Plasmid stabilization protein, from Pseudomonadota (the sequence may be one domain of it).

Target sequence: MKLSYEFNPIAEIELEQAVEYYESLLPGKGQELLDVAEEAIDFICTHPEASECRRGNIRSKVLLPAHRWHYTIHYRIKGEMILILAFAHQKQQPYYWLSRQ

Starting binder, a nanobody: QVQLVESGGGLVQAGGTLKLSCAASGSISSFFSLAWYRQAPGKQRELVASIQSSGYEYYADSVKGRFTISKDNAENTLYLRMNSLKPEDTAVYYCKASSNRGNKLSFYWGQGTQVTVSS

Modelled complex:
């Protein structure tokens, strides 16, 4: 029913750095981002093929609401598990995470 | 709530060896990632090494070949063995554990242990 997930180590760093950035702007804001990321990951794990497949077996889920959060989670389905490859700010160079495993 | 306590830091001469330990209050087999970070004075905290539940190990370029991350699930302890230490390895070293249990992302940090490498 619901797949498990794990992070590529660099994707985990990206999420943590984003969380720390927003927490430094306003106490609690980093936690809000973490909650939103968690909701997106829950959606991914529940509906792994609902997100658009952009390149090969890699899919992308934009964090919502998009006017507030400017991040995209890039992932692949690996057997019955989700591998999160990137927690990418949308102004980053496209596909900079492509070599991640 | 998980508690992480680092130990094993101290003063060591360049070229020396240290082994850091991080004792967890709960089962470390439940974390999808365990890691060591470090922060030198005036610098941003940086990832040193991590080990995923799959067994995949990651090392920062600056420590690759010199440092080894490992864990002991039975003792609920994460380790960092540091060989060929250099003055630039001087920092506070932090243990981090990452959990997704119950579909809840949680990051747990230790309080840190000081490592000082003298020339």
């Amino acid at each position: 029913m619901k797949l498990s997930y794990e992070f590529n180590p660099i994707a985990e760093i990206e999420l943590e750095q984003a969380v720390e950035y927003y927490e430094s702007l306003l106490p609690g804001k980093g936690q809000e981002l973490l909650d939103v990321a968690e909701e997106a990951i829950d959606f991914i794990c529940t509906h792994p093929e609902a997100s658009e497949c952009r390149r090969g077996n890699i899919r992308s889920k934009v964090l919502l609401p998009a006017h507030r959060w400017h991040y995209t989670i890039h992932y692949r389905i690996k057997g019955e598990m989700i591998l999160i490859l990137a927690f990418a700010h949308q102004k980053q160079q496209p596909y900079y995470w492509l070599s991640r495993q | 709530q998980v508690q992480l306590v680092e130990s094993g830091g101290g003063l060591v001469q360049a070229g020396g060896t240290l082994k850091l330990s991080c004792a967890a209050s709960g089962s470390i087999s439940s974390f999808f990632s365990l890691a060591w970070y470090r922060q030198a004075p005036g610098k941003q905290r940086e990832l040193v090494a991590s080990i995923q539940s799959s067994g995949y190990e990651y090392y920062a370029d600056s420590v690759k070949g010199r440092f080894t991350i490992s864990k002991d699930n039975a003792e609920n302890t994460l380790y960092l063995r540091m060989n060929s230490l250099k003055p630039e390895d001087t920092a506070v070293y932090y243990c981090k554990a990452s959990s997704n249990r119950g579909n809840k992302l949680s990051f747990y940090w230790g309080q840190g242990t000081q490592v000082t490498v003298s020339s």

Every structure and every outcome on this page, including any talk of tighter or looser binding, is computed, and none of it has been measured. Residues are numbered straight along each chain as shown.

The first design is the swap S98G in CDR3 of the binder. Against the target, the S98G form is predicted to perform better than the starting binder, so it becomes the current lead. In the starting model, S98 hydrogen-bonds to E12 on a target helix. G98 has no side chain to do that and keeps no steady contact of its own. Meanwhile S54, in CDR2, picks up a hydrogen bond to target E6. The E12 bond at this position seems dispensable, perhaps because S33 in CDR1 also bonds to E12.

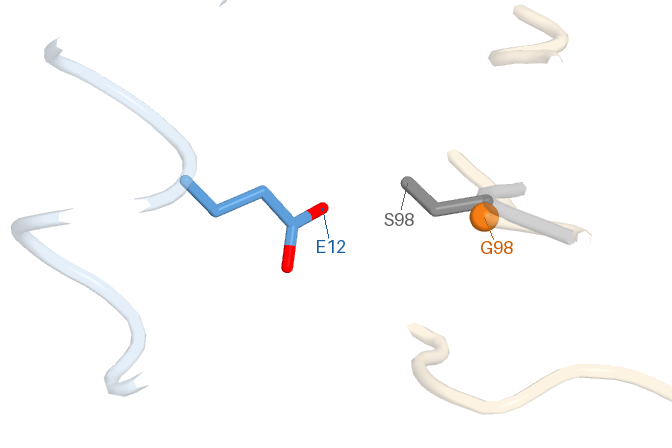
Close-up of S98G with target residue E12, the old side chain in gray, the new one in orange and the target in blue. Only one of the repeated predictions is pictured each time, with dashes for its possible hydrogen bonds; the text counts only contacts that most of the models share.

Next comes S33T, in CDR1. In comparison to the current lead, the binder carrying S33T shows a large predicted loss of affinity, and the lead stays as it is. S33 hydrogen-bonds to target E12. Threonine keeps the hydroxyl but adds a methyl group, and the model no longer settles on a placement it trusts, so there are no new contacts to read. The extra bulk may be what this spot resists.

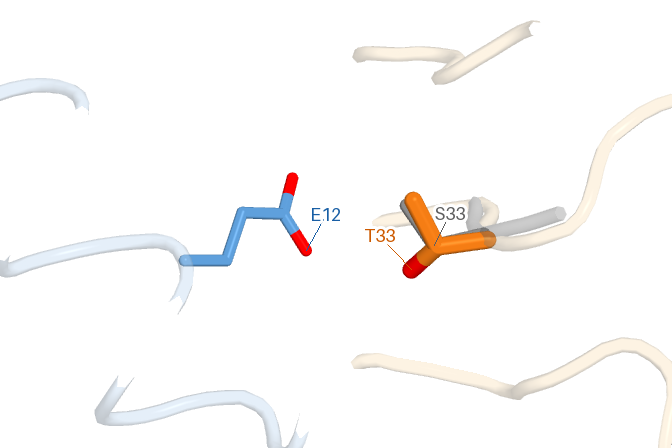
Close-up of S33T with target residue E12.

One position earlier in CDR1, the swap is F32H. Binding with F32H is predicted to worsen, and by a wide margin, so it is not kept. F32 rests against F7, on a target strand. H32 turns to E12 instead, both touching it and hydrogen-bonding to it. Elsewhere, Y37 loses its contact with I13, Q52 its bond to the backbone of F7, and N103 its bond to K2. The likely reason is that the more polar histidine is a poorer partner for the greasy ring of F7.

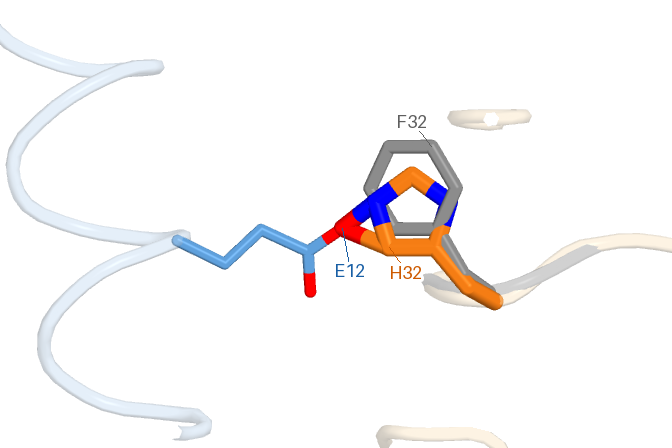
Close-up of F32H with target residue E12, the old binder laid onto the new pose.

The following design is S33D. The modelled complex suggests that S33D, versus the current lead, loosens binding to the target severely, and the swap is dropped. Where S33 offers E12 a neutral hydroxyl, D33 brings a negative charge towards a residue that is itself negative. Repulsion is a reasonable inference, though the model gives no trustworthy placement in which to see it.

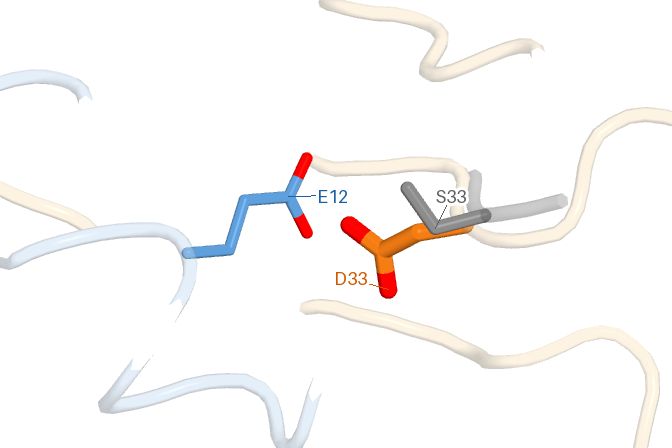
Close-up of S33D with target residue E12.

S33H puts a ring at the same position. Against the target, the S33H variant is predicted to perform far worse than the current lead, which stands unchanged. Histidine can hydrogen-bond, so the chemistry for reaching E12 is not missing on paper. It is much larger than serine, however, and the model again finds no reliable pose. Size is the plainer suspect.

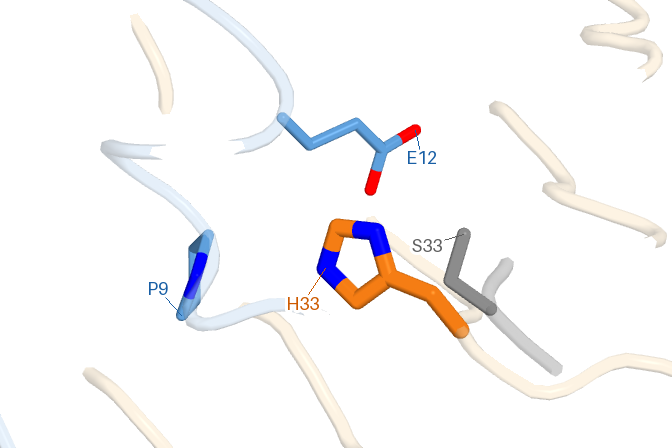
Close-up of S33H with target residues P9 and E12.

F107Y adds one hydroxyl to a ring in CDR3. With F107Y present, the binder's hold on the target is predicted to loosen greatly, so F107 stays. The phenylalanine lies against E12 and E16, neighbours on one face of a target helix. Y107 gains a hydrogen bond to E12 and still touches it, but gives up its contact with E16. The new bond does not make up for the change, possibly because the added polar group is poorly accommodated here.

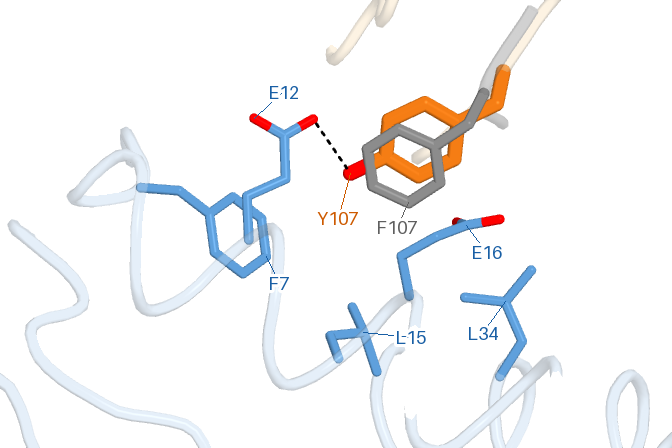
Close-up of F107Y with target residues F7, E12, L15, E16 and L34.

N100R is also in CDR3. Against the target, the N100R form is predicted to perform far worse than the current lead, and it goes no further. N100 is a modest, neutral side chain resting against Y5, on a target strand. Arginine is longer and positively charged, and the model cannot place it with any confidence. Its bulk may simply not fit beside Y5.

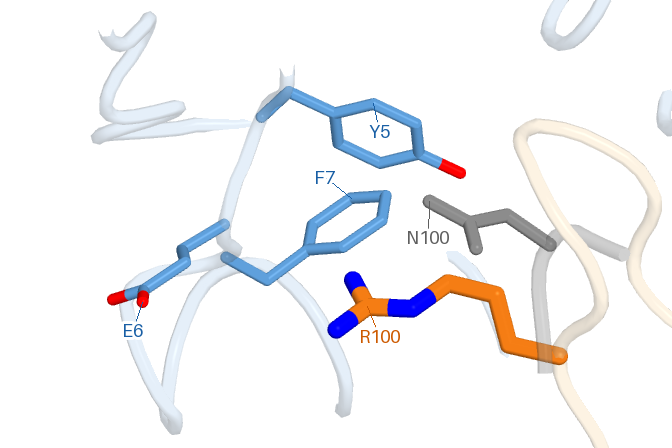
Close-up of N100R with target residues Y5, E6 and F7.

With G102N, the swap falls on a CDR3 residue that has no steady contact with the target. In comparison to the current lead, the binder carrying G102N shows about the same predicted affinity, and the lead is kept. N102 makes no steady contact either. The one listed difference is that Q52 now also rests against E6. A near-neutral result is what one would expect of a side chain that the target hardly notices.

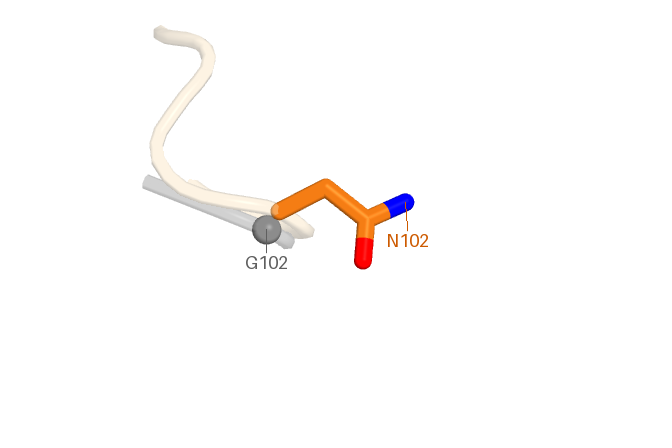
Close-up of G102N, with no target residue close enough to be drawn.

S54N moves to CDR2. Binding with S54N is predicted to worsen greatly, so S54 remains. In the lead, S54 hydrogen-bonds to target E6. Asparagine is polar too and could in principle do the same, but in the model it only grazes E6 and the bond is gone. Its greater size may keep it from settling where the small serine does.

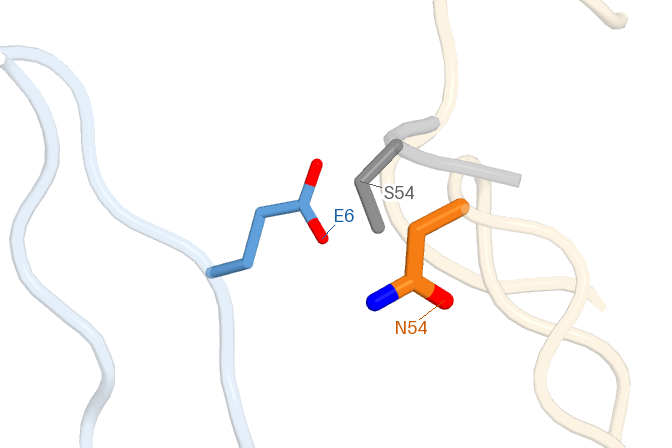
Close-up of S54N with target residue E6.

Two positions away is Q52V. The modelled complex suggests that Q52V, versus the current lead, loosens binding to the target, and the swap is set aside. The side chain of Q52 hydrogen-bonds to the backbone of F7. Valine's side chain cannot hydrogen-bond at all, and it rests against E6 instead, a charged residue that gives a greasy group little reward. Losing the polar link to F7 is the probable cost.

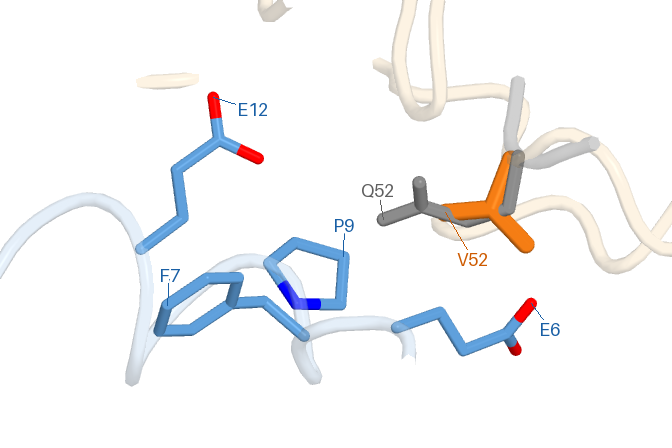
Close-up of Q52V with target residues E6, F7, P9 and E12.

L105I exchanges one greasy CDR3 side chain for another of the same size but different shape. Against the target, the L105I variant is predicted to perform better than the current lead, and it becomes the new one, now carrying S98G and L105I. L105 sits against Y5, F7, L34 and E38, while its backbone hydrogen-bonds to E38. I105 keeps all of that except the touch on Y5. W109 newly contacts E16 and hydrogen-bonds to it. That may help, although the contacts alone do not settle why isoleucine comes out ahead.

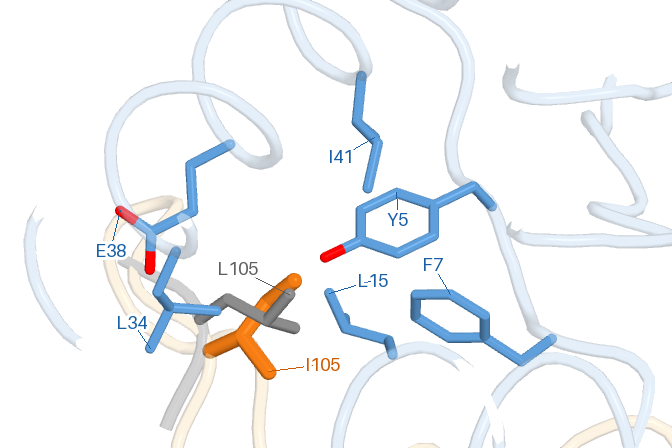
Close-up of L105I with target residues Y5, F7, L15, L34, E38 and I41.

F32M returns to CDR1. With F32M present, the binder's hold on the target is predicted to tighten, and the lead now carries S98G, L105I and F32M. M32 keeps the contact with F7 that F32 had, and Q52 gains a contact with P9. Methionine is greasy like phenylalanine, which fits its staying on F7 where histidine did not. Why it should beat the aromatic ring is less clear from the contacts.

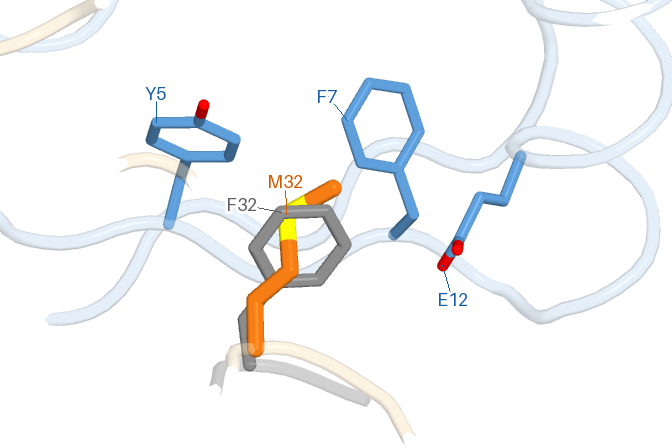
Close-up of F32M with target residues Y5, F7 and E12.

S50K is in CDR2. Against the target, the S50K form is predicted to perform far worse than the current lead, so S50 stays. S50 only skims P9. K50 rests firmly against P9 and forms a salt bridge with E12, which looks like a gain. The contacts do not explain the poor result, and they show that an added salt bridge is no guarantee of a better design.

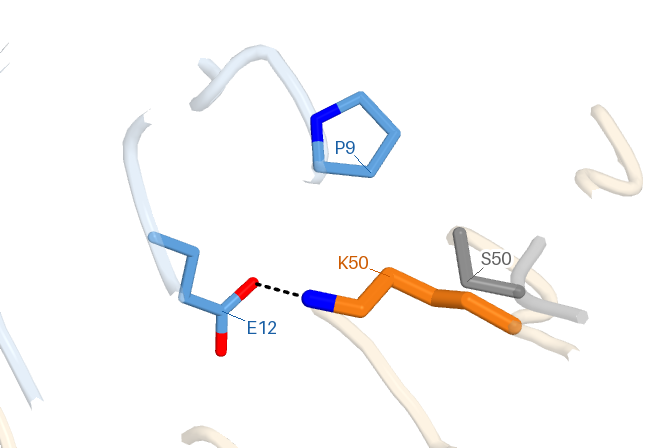
Close-up of S50K with target residues P9 and E12.

S33F goes back to the serine that bonds to E12. In comparison to the current lead, the binder carrying S33F shows a large predicted loss of affinity and is not taken up. Phenylalanine cannot replace the hydrogen bond to E12, and it is far bulkier than serine. The model offers no dependable pose, so either property could be to blame.

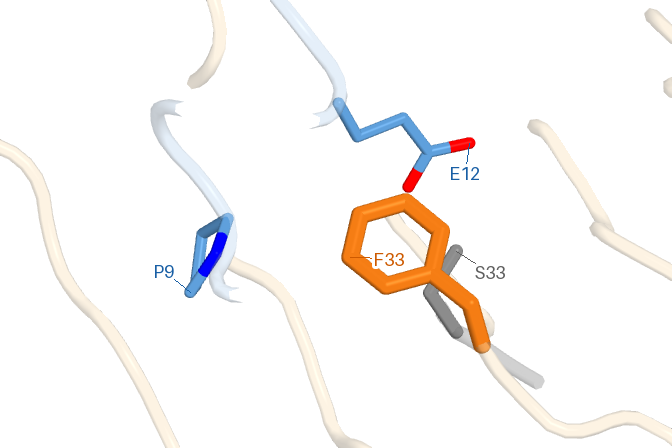
Close-up of S33F with target residues P9 and E12.

I105Y places a large ring where the lead has isoleucine. Binding with I105Y is predicted to worsen greatly, and I105 is retained. Y105 keeps F7, L34 and the backbone bond to E38, and adds contacts with E12, L15 and E16, including hydrogen bonds to both glutamates. M32 and S50 also gain contacts. In exchange, N100 loses its bond to Y5, N103 its bond to K2 and K104 its salt bridge with D35. The bulky ring may disturb the rest of CDR3 more than its own contacts repay.

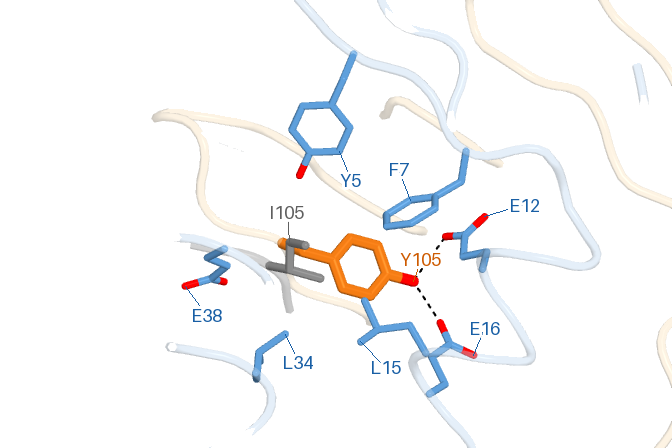
Close-up of I105Y with target residues Y5, F7, E12, L15, E16, L34 and E38.

S33T comes round again, this time on a lead that also has L105I and F32M. The modelled complex suggests that S33T, versus the current lead, loosens binding to the target, though less drastically than in the earlier background. The lead is unchanged. Here T33 is placed clearly: it keeps the hydrogen bond to E12 and also rests against it. But Q52 loses P9, and N100 loses its bond to Y5. Even one extra methyl group seems unwelcome.

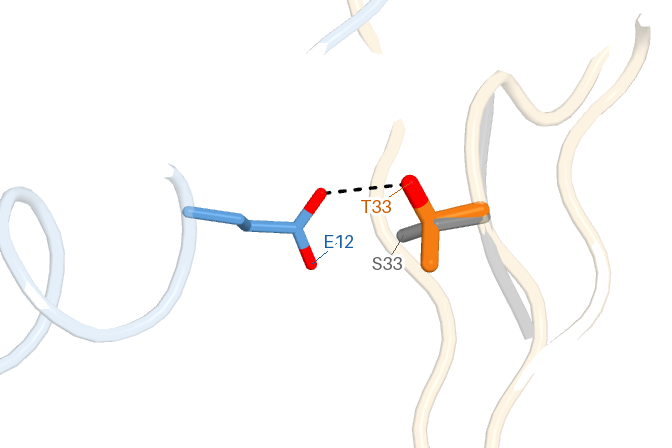
Close-up of S33T, on the later lead, with target residue E12.

S33R brings a positive charge to the same place. Against the target, the S33R variant is predicted to perform far worse than the current lead, and S33 is kept. Opposite charges might suggest a salt bridge with E12, yet the model reaches no pose it can stand behind. Arginine's length and bulk are the likelier obstacle.

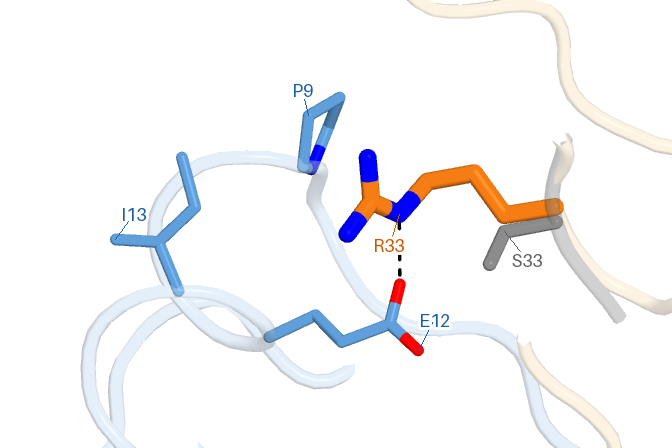
Close-up of S33R with target residues P9, E12 and I13.

F107I trades the CDR3 ring for a smaller, branched side chain. With F107I present, the binder's hold on the target is predicted to loosen greatly, and the swap is rejected. F107 covers E12 and E16, but I107 leaves both and just brushes L34. Q52 loses its contact with E6, N100 its bond to Y5 and W109 its bond to E16. Isoleucine is greasy too, so the broad, flat ring itself may be what matters.

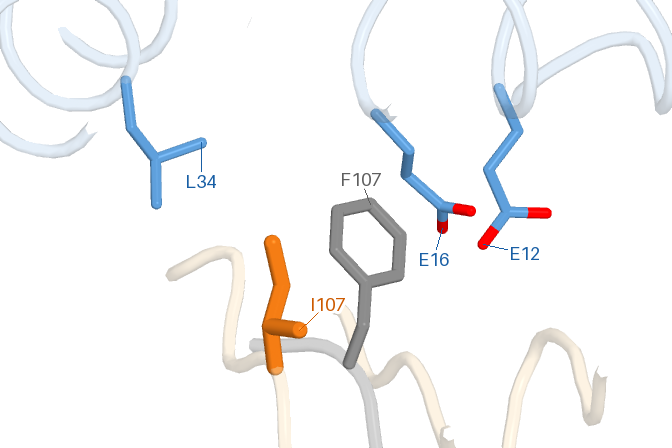
Close-up of F107I with target residues E12, E16 and L34.

The overall best is therefore the lead with S98G, L105I and F32M, predicted to bind far better than the starting binder.

Final binder: QVQLVESGGGLVQAGGTLKLSCAASGSISSFMSLAWYRQAPGKQRELVASIQSSGYEYYADSVKGRFTISKDNAENTLYLRMNSLKPEDTAVYYCKAGSNRGNKISFYWGQGTQVTVSS

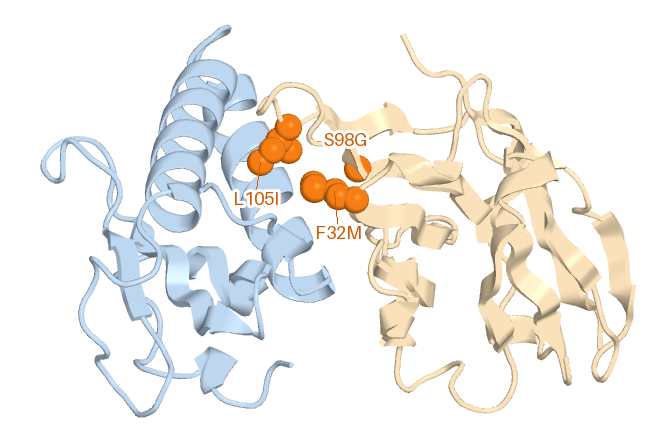
The whole final complex, with the target in pale blue, the binder in pale orange and the side chains that differ from the start as orange spheres.

What this target wants, as far as the predictions go, is a greasy centre with small polar groups and positive charges around it. At 32, they favor a greasy side chain against F7, with methionine ahead of phenylalanine and histidine far behind. At 105, they favor a compact greasy one against F7 and L34, with isoleucine ahead of leucine and tyrosine a poor choice. Position 107 calls for a plain phenylalanine over E12 and E16, since both an added hydroxyl and a smaller side chain cost a great deal.

Position 33 is the strictest. Serine bonds to E12, and threonine, aspartate, histidine, phenylalanine and arginine all fare worse, whatever their charge. S54 is best left small to bond to E6, Q52 polar to reach the backbone of F7, and N100 free of arginine's bulk and charge beside Y5. Position 98 does well as glycine, and 102 tolerates asparagine without gain.

The target's acidic residues are met in the final model by K96 (E12 and E16), K104 (D35 and E38) and R45 (E20). These salt bridges look worth keeping, though no swap tests them directly. More positive charge is not automatically better, as S50K and S33R show. The main things to avoid are bulk at 33, negative charge facing E12, and judging a swap by its new contacts alone.